Substitutions in a nanobody designed against a YkgJ family protein

The target was a YkgJ family cysteine cluster protein from an unclassified Prochlorococcus.

Target sequence: MIRTSMLHWKCINNCGACCRLSPEERLEALRFLDQEQTKKYFSLVDKNGWCVNYNVDSCNCNIYDERPDFCRVSNISNIFNIEQNQVELFAINCCRDQINHIYGKDSAVLKRFETEIRKK

Starting nanobody, numbered sequentially along the chain: DVQLVESGGGLVQAGGSLGLSCAASGTDFSFNIMGWYRQAPGKQREMVATSDHNGRRDYADSAKGRFTISRDNAKNTVYLQMNSLKPEDTAVYYCNYTKINLFQSSQDYWGQGTQVTVSS

Folding the sequences together gives this model.
């Protein structure tokens, strides 16, 4: 049973973990994208596997408010067939895992994320 | 990362019953598919039953009507109740945990297996 009143998903500043777009690291997730979304996805991947809109200085997305559908938590239920009442927890778990992958389990970024999702 | 602990195997007479359990630890990630596979000597490993985080269940034809999968999401534990056992159910039963992630390829984890032997 998922406890929904304890945690709230928030995208934290200065993270950027989800901007790691290497296709080899997302094979199953990419299978959920339609043809138009897939084309957009590959147009954003630079030669190093990062999004072309990723700002390395701020660790943020330069186009945050205009992100594609597959970069928005609000679209997760449509793209990944996640029940609406589970979307927030799914996003939390995916971000937690990706931040750990990019920065490490003892990283300041992960600690900040864990703190922010527990506020409220 | 994820560890799977299986229990409940053993020797039983044909027509008898056994209950298997498998607990996953090392993650608080709740979006997954858990299930049971089996491998008899000289045969390929085959799916027996699966249950996803939404409670959707799937059974092999050989298990329908005799086996029931259930899960406790709070404990990350899946159970297989096996009734009306037949000698052909003799196999090593393996727990499988498939982690679902938005930003990464799905990851499979396997238990060490538990022997089920059905005597005639």
């Amino acid at each position: 049973m998922i406890r929904t009143s304890m945690l709230h998903w928030k995208c934290i500043n200065n993270c950027g973990a989800c901007c790691r777009l290497s296709p080899e690291e997302r094979l199953e997730a990419l299978r959920f994208l339609d043809q138009e979304q897939t084309k957009k996805y590959f147009s954003l991947v630079d030669k190093n596997g990062w999004c072309v809109n990723y700002n390395v200085d701020s660790c943020n997305c330069n186009i945050y408010d205009e992100r594609p559908d597959f970069c928005r938590v609000s679209n997760i239920s449509n793209i990944f067939n996640i029940e609406q009442n589970q979307v927030e927890l799914f996003a939390i778990n995916c971000c937690r895992d990706q931040i750990n992958h990019i920065y490490g389990k003892d990283s300041a970024v992960l600690k900040r994320f864990e703190t922010e999702i527990r506020k409220k | 990362d994820v560890q799977l602990v299986e229990s409940g195997g053993g020797l039983v007479q044909a027509g008898g019953s056994l209950g298997l359990s498998c607990a996953a630890s090392g993650t608080d990630f709740s979006f997954n598919i858990m299930g049971w596979y089996r491998q008899a000597p000289g045969k390929q490993r085959e799916m027996v039953a699966t249950s996803d985080h939404n409670g959707r269940r799937d059974y092999a034809d050989s298990a329908k009507g005799r086996f029931t999968i259930s899960r406790d999401n709070a404990k990350n534990t899946v159970y297989l109740q096996m009734n009306s056992l037949k000698p052909e159910d003799t196999a090593v039963y393996y727990c499988n945990y498939t982690k679902i992630n938005l930003f990464q390829s799905s990851q499979d984890y396997w238990g060490q297996g538990t022997q089920v032997t059905v005597s005639s």

All structures and binding effects here were predicted by computation, and none was measured experimentally.

Round 1 tried F103Y in the binder's CDR3, which ranked about level with the start. The tyrosine lay against target C18, R26, C94, C95 and Q98, and its backbone hydrogen-bonded to R26. The starting nanobody could not be placed reliably on the target, so there were no earlier contacts to compare. It remained the baseline, meaning the best design so far.

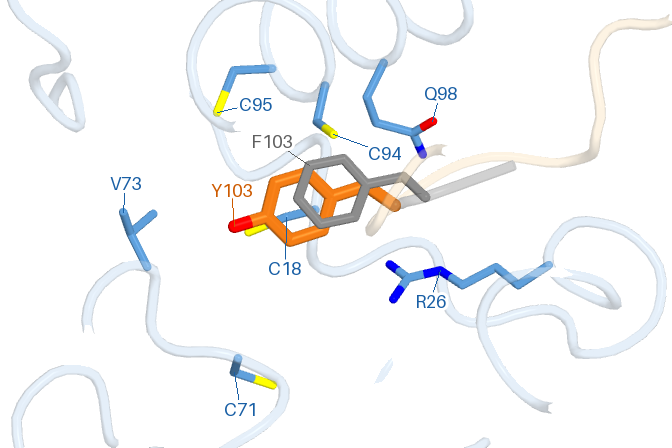
F103Y near target C18, R26, C94, C95 and Q98, with the old side chain in gray, the new one in orange and target residues in blue. Only one of the repeated predictions is pictured each time, with dashes for its possible hydrogen bonds; some don't hold up in repeat predictions, and the text doesn't count them.

Round 2 combined F29I in CDR1 with S105N in CDR3, and the pair scored above the start, becoming the baseline. Binder N105 hydrogen-bonded to the backbone of target E24, R26 and L27, made a main-chain-to-main-chain bond with E25, and rested against E25 and R26. An asparagine amide can both donate and accept hydrogen bonds, which suits exposed backbone. Binder I29 had no consistent target contact, but neither substitution was tested alone, so the credit could not be divided.

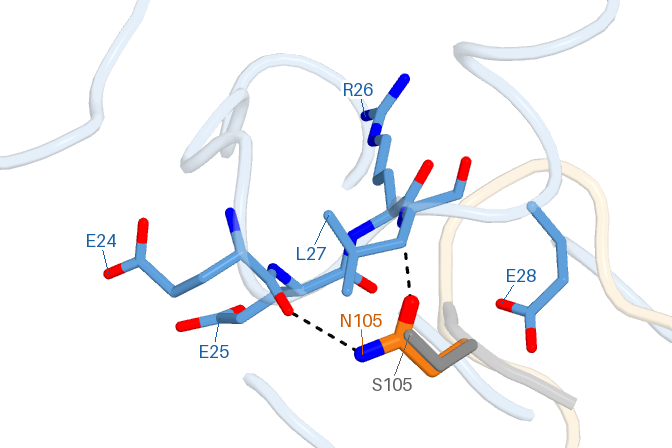
S105N beside the target stretch from E24 to E28.

In round 3, H53R in CDR2 made little difference to the ranking and was not kept. The histidine had hydrogen-bonded to the backbone of target F80, whereas arginine bonded to the backbone of N81 and leaned on I82. This was probably an even trade along the same target loop.

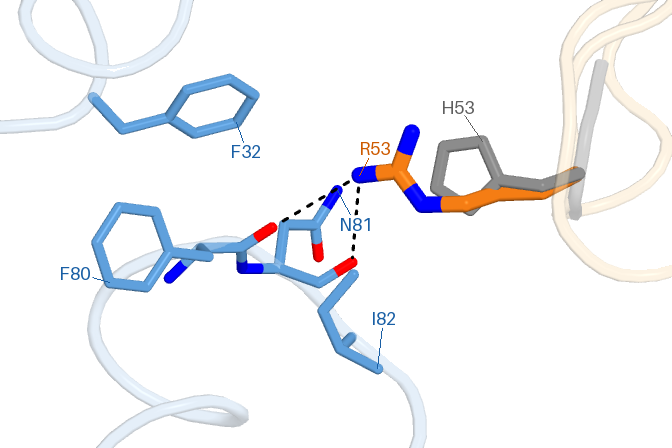
H53R with target F32, F80, N81 and I82.

N101T in CDR3, tested in round 4, was predicted to be harmless but no improvement. The asparagine had packed against target C94, while threonine only grazed F80, C94 and D97. Elsewhere, binder F31 gained contact with target I82 and binder Q104 with target H101, perhaps making up the difference. The baseline kept N101.

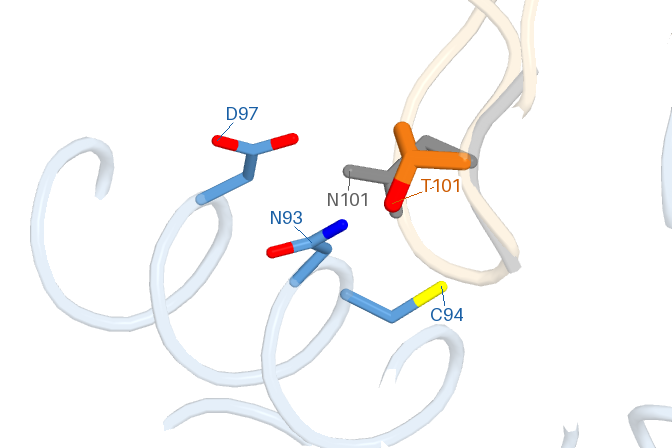
N101T with target N93, C94 and D97.

Round 5 introduced S106Y in CDR3, which was favored by the calculation and carried forward. Both residues hydrogen-bonded to target E28 through their own backbone, but tyrosine replaced serine's side-chain bond with packing against that glutamate. Binder H53 gained a bond to the backbone of target N81, while binder N101 lost its packing with target C94, and binder F103 and N105 each lost an interaction with target R26. Covering E28 with a broad ring may have outweighed those losses.

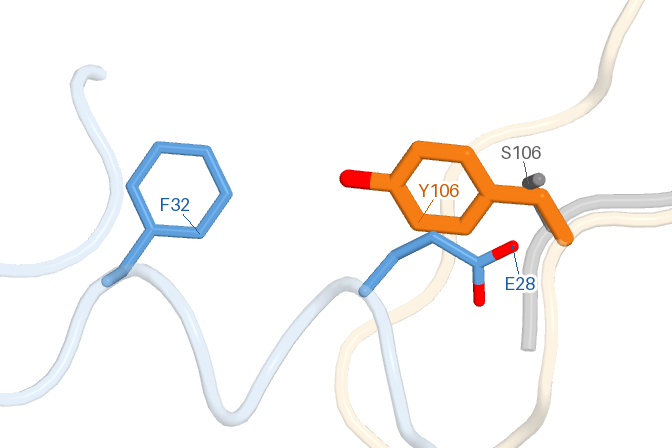
S106Y with target E28 and F32.

In round 6, the CDR3 substitution Q104R scored about the same as the baseline, which stayed unchanged. Glutamine had hydrogen-bonded to target Q98 and the backbone of D97. Arginine instead lay along Q98 and H101, and binder F103 regained its backbone bond to target R26. The new contacts apparently offset the lost ones.

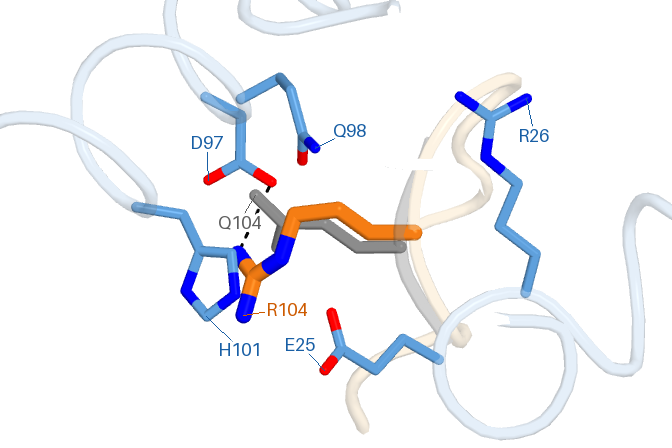
Q104R among target E25, R26, D97, Q98 and H101.

Round 7 made N32S in CDR1, which outperformed the baseline in silico and was adopted. Neither asparagine nor serine kept up any contact with the target, so the contacts did not explain the gain.

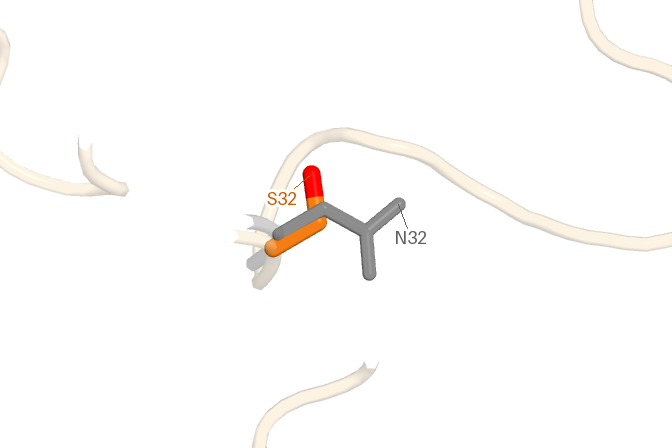
N32S, with no target residue near enough to be drawn.

With L102I in CDR3, round 8 left the ranking essentially unchanged, and leucine was retained. Both isomers nestled against target I76, F80, F90 and C94, and in the variant binder N101 also packed against C94. This hydrophobic patch seemed to accept either branching pattern in a nonpolar side chain of that size.

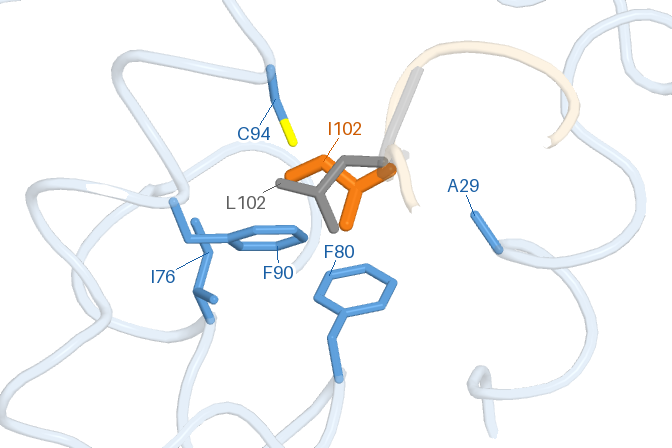
L102I with target A29, I76, F80, F90 and C94.

Round 9 tested the reversion Y106S, which ranked far lower and was discarded. Serine recovered its side-chain hydrogen bond to target E28 but gave up the packing. Binder H53 switched from the backbone of target N81 to that of F80, and binder N101 and F103 regained interactions with target C94 and R26, respectively. These evidently did not make up for the ring, suggesting again that covering E28 mattered more than an extra hydrogen bond to it.

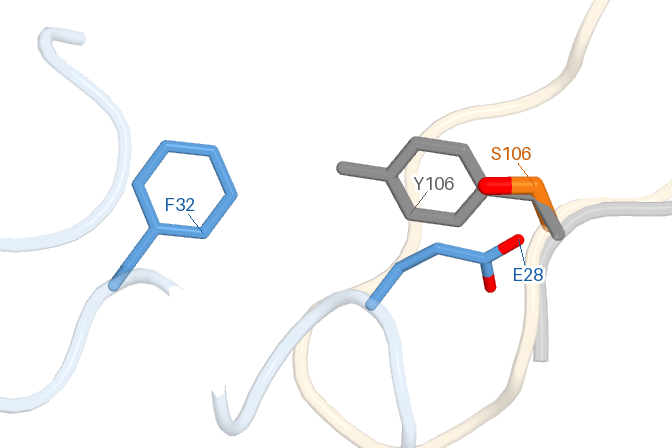
Y106S next to target E28 and F32.

F103L, in round 10, was strongly disfavored by the calculation. The binder's phenylalanine had been lodged among target C18, R26, C94, C95 and Q98, and with leucine the nanobody no longer had a reliable modelled position. Since tyrosine had been tolerated in the starting background, the site probably called for a large, flat aromatic ring, which leucine could not supply despite being hydrophobic. F103 stayed.

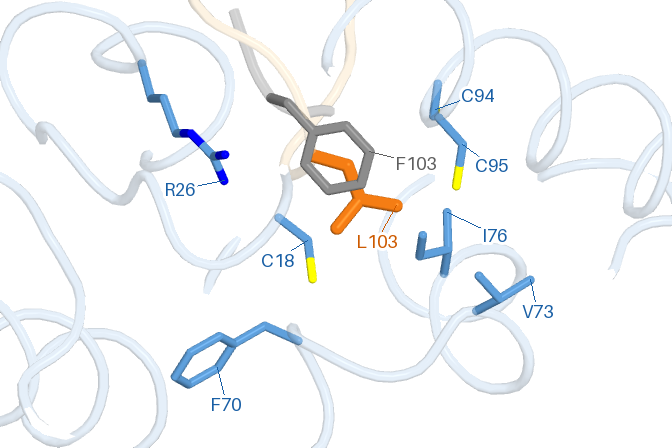
F103L among target C18, R26, F70, V73, I76, C94 and C95.

Round 11 paired I100L with Q104R, both in CDR3, and the variant scored below the baseline and was dropped. Leucine touched target F90 as isoleucine had, while arginine again exchanged glutamine's hydrogen bonds for packing against target Q98 and H101. Binder H53 and F103 gained bonds to target F80 and R26, respectively. Q104R alone had been neutral on an earlier baseline, which cast some suspicion on I100L, but the combination or the changed background could also have been responsible.

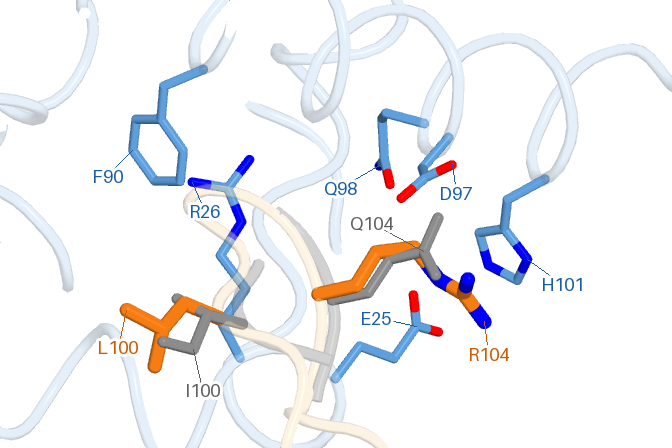
I100L and Q104R with target F90, D97, Q98 and H101.

In round 12, N101S ranked on a par with the baseline and was not taken up. Here the asparagine only brushed target A29, C94 and D97, and serine made similarly faint contact with A29 and C94. Together with the threonine result, this suggested that small polar residues were largely interchangeable at binder position 101.

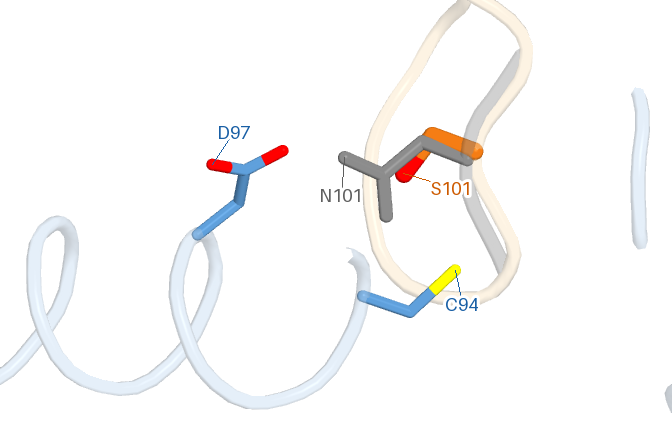
N101S near target C94 and D97.

Round 13 combined L102I and Q104E, a pair predicted to be harmful and left out. Isoleucine preserved leucine's hydrophobic contacts. Glutamate lost glutamine's hydrogen bonds and pressed against target D97, bringing two negative charges together, although binder N101 and F103 picked up interactions with target C94 and R26. Because L102I alone had been neutral on this same baseline, the glutamate was the likelier cause.

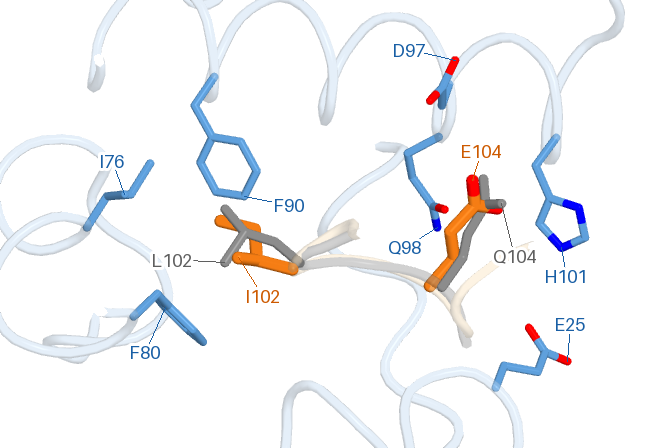
L102I and Q104E with target I76, F80, F90, D97, Q98 and H101.

Y106D followed in round 14 and underperformed in silico, so tyrosine remained. Aspartate kept the backbone bond and packing with target E28, but set its own negative charge beside the glutamate. Binder L102 lost contact with target F90, while binder N101 gained contacts with target C94 and D97. Charge repulsion and loss of the ring plausibly both contributed, and the remaining packing may explain why the drop was smaller than with serine.

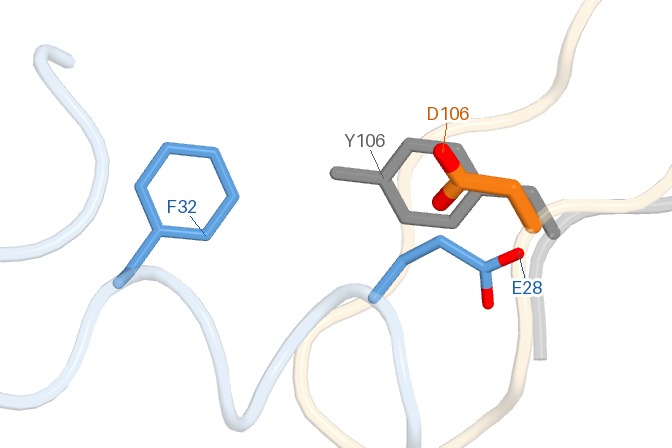
Y106D beside target E28 and F32.

Round 15 placed S30I in CDR1, and this design ranked higher and became the baseline. Serine had made no lasting contact, whereas isoleucine just reached Q86 and L89 on a target helix. A little more nonpolar surface at the edge of the interface may have helped, though such light contact was only a weak explanation.

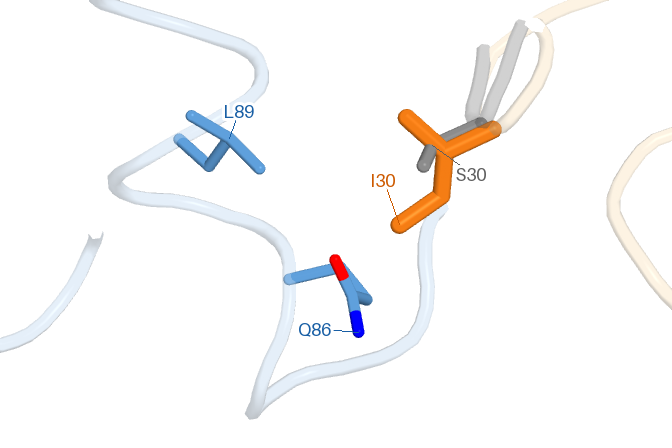
S30I with target Q86 and L89.

In round 16, L102D was disfavored by the calculation and set aside. Aspartate formed a salt bridge and a backbone hydrogen bond with target R26 and still touched F80 and C94, but lost leucine's packing with I76 and F90. Other contacts shifted too: binder F103 and Q104 lost packing with target R26 and H101, respectively, binder H53 moved its bond from target N81 to F80, and binder N101 engaged target C94 and D97. The salt bridge probably could not repay the cost of putting a charge into a hydrophobic patch.

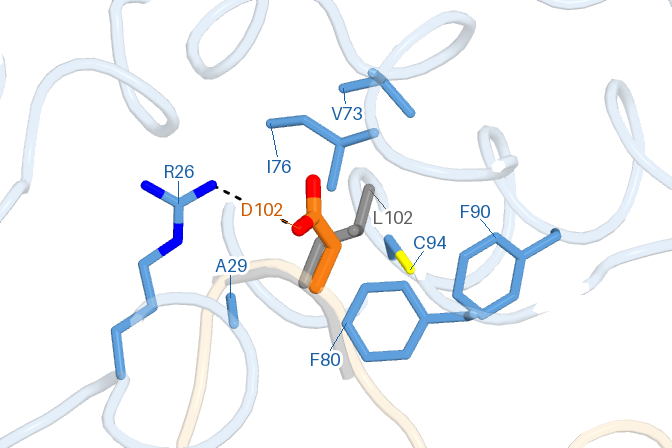
L102D among target R26, I76, F80, F90 and C94.

The best design overall came from round 15 and carried F29I, S30I, N32S, S105N and S106Y. It ranked far higher than the start, and its interface was predicted with moderate confidence.

Final sequence: DVQLVESGGGLVQAGGSLGLSCAASGTDIIFSIMGWYRQAPGKQREMVATSDHNGRRDYADSAKGRFTISRDNAKNTVYLQMNSLKPEDTAVYYCNYTKINLFQNYQDYWGQGTQVTVSS

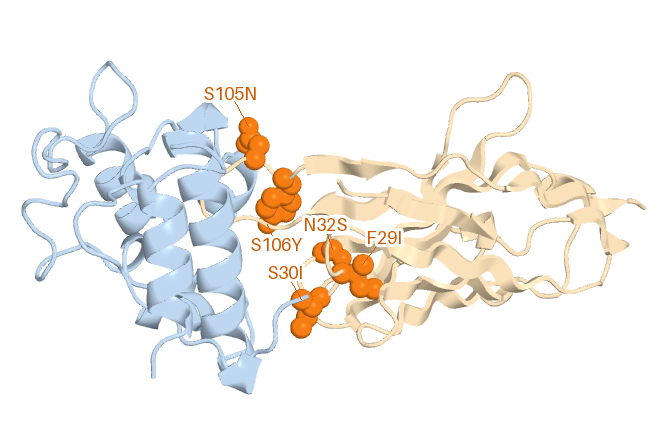
The whole final complex, with the target in pale blue, the binder in pale orange and side chains that differ from the start as orange spheres.

For this target, the predictions favored a CDR3 with a nonpolar center: I100 against target F90, leucine or isoleucine at binder position 102 against target I76, F80, F90 and C94, and an aromatic ring at 103 among target C18, R26, C94, C95 and Q98. Beside that center, the best design used binder Q104 to hydrogen-bond with target D97 and Q98, binder N105 to engage the target backbone from E24 to L27, and binder Y106 to cover target E28. Binder K99 formed a salt bridge with target D97, binder F31 lay against target I82, Q86, L89 and F90, and binder H53 and N54 bonded to the backbone of target N81, although of these four only H53 was varied.

The calculations also preferred isoleucine at binder position 30 and serine at 32, for less clear reasons, and tolerated single changes to arginine at 53 or 104 and to serine or threonine at 101. They argued against removing the rings at 103 and 106, against pairing I100L with Q104R, and against acidic side chains at 102, 106 and probably 104, where the charge met either the hydrophobic patch or one of the target's own carboxylates.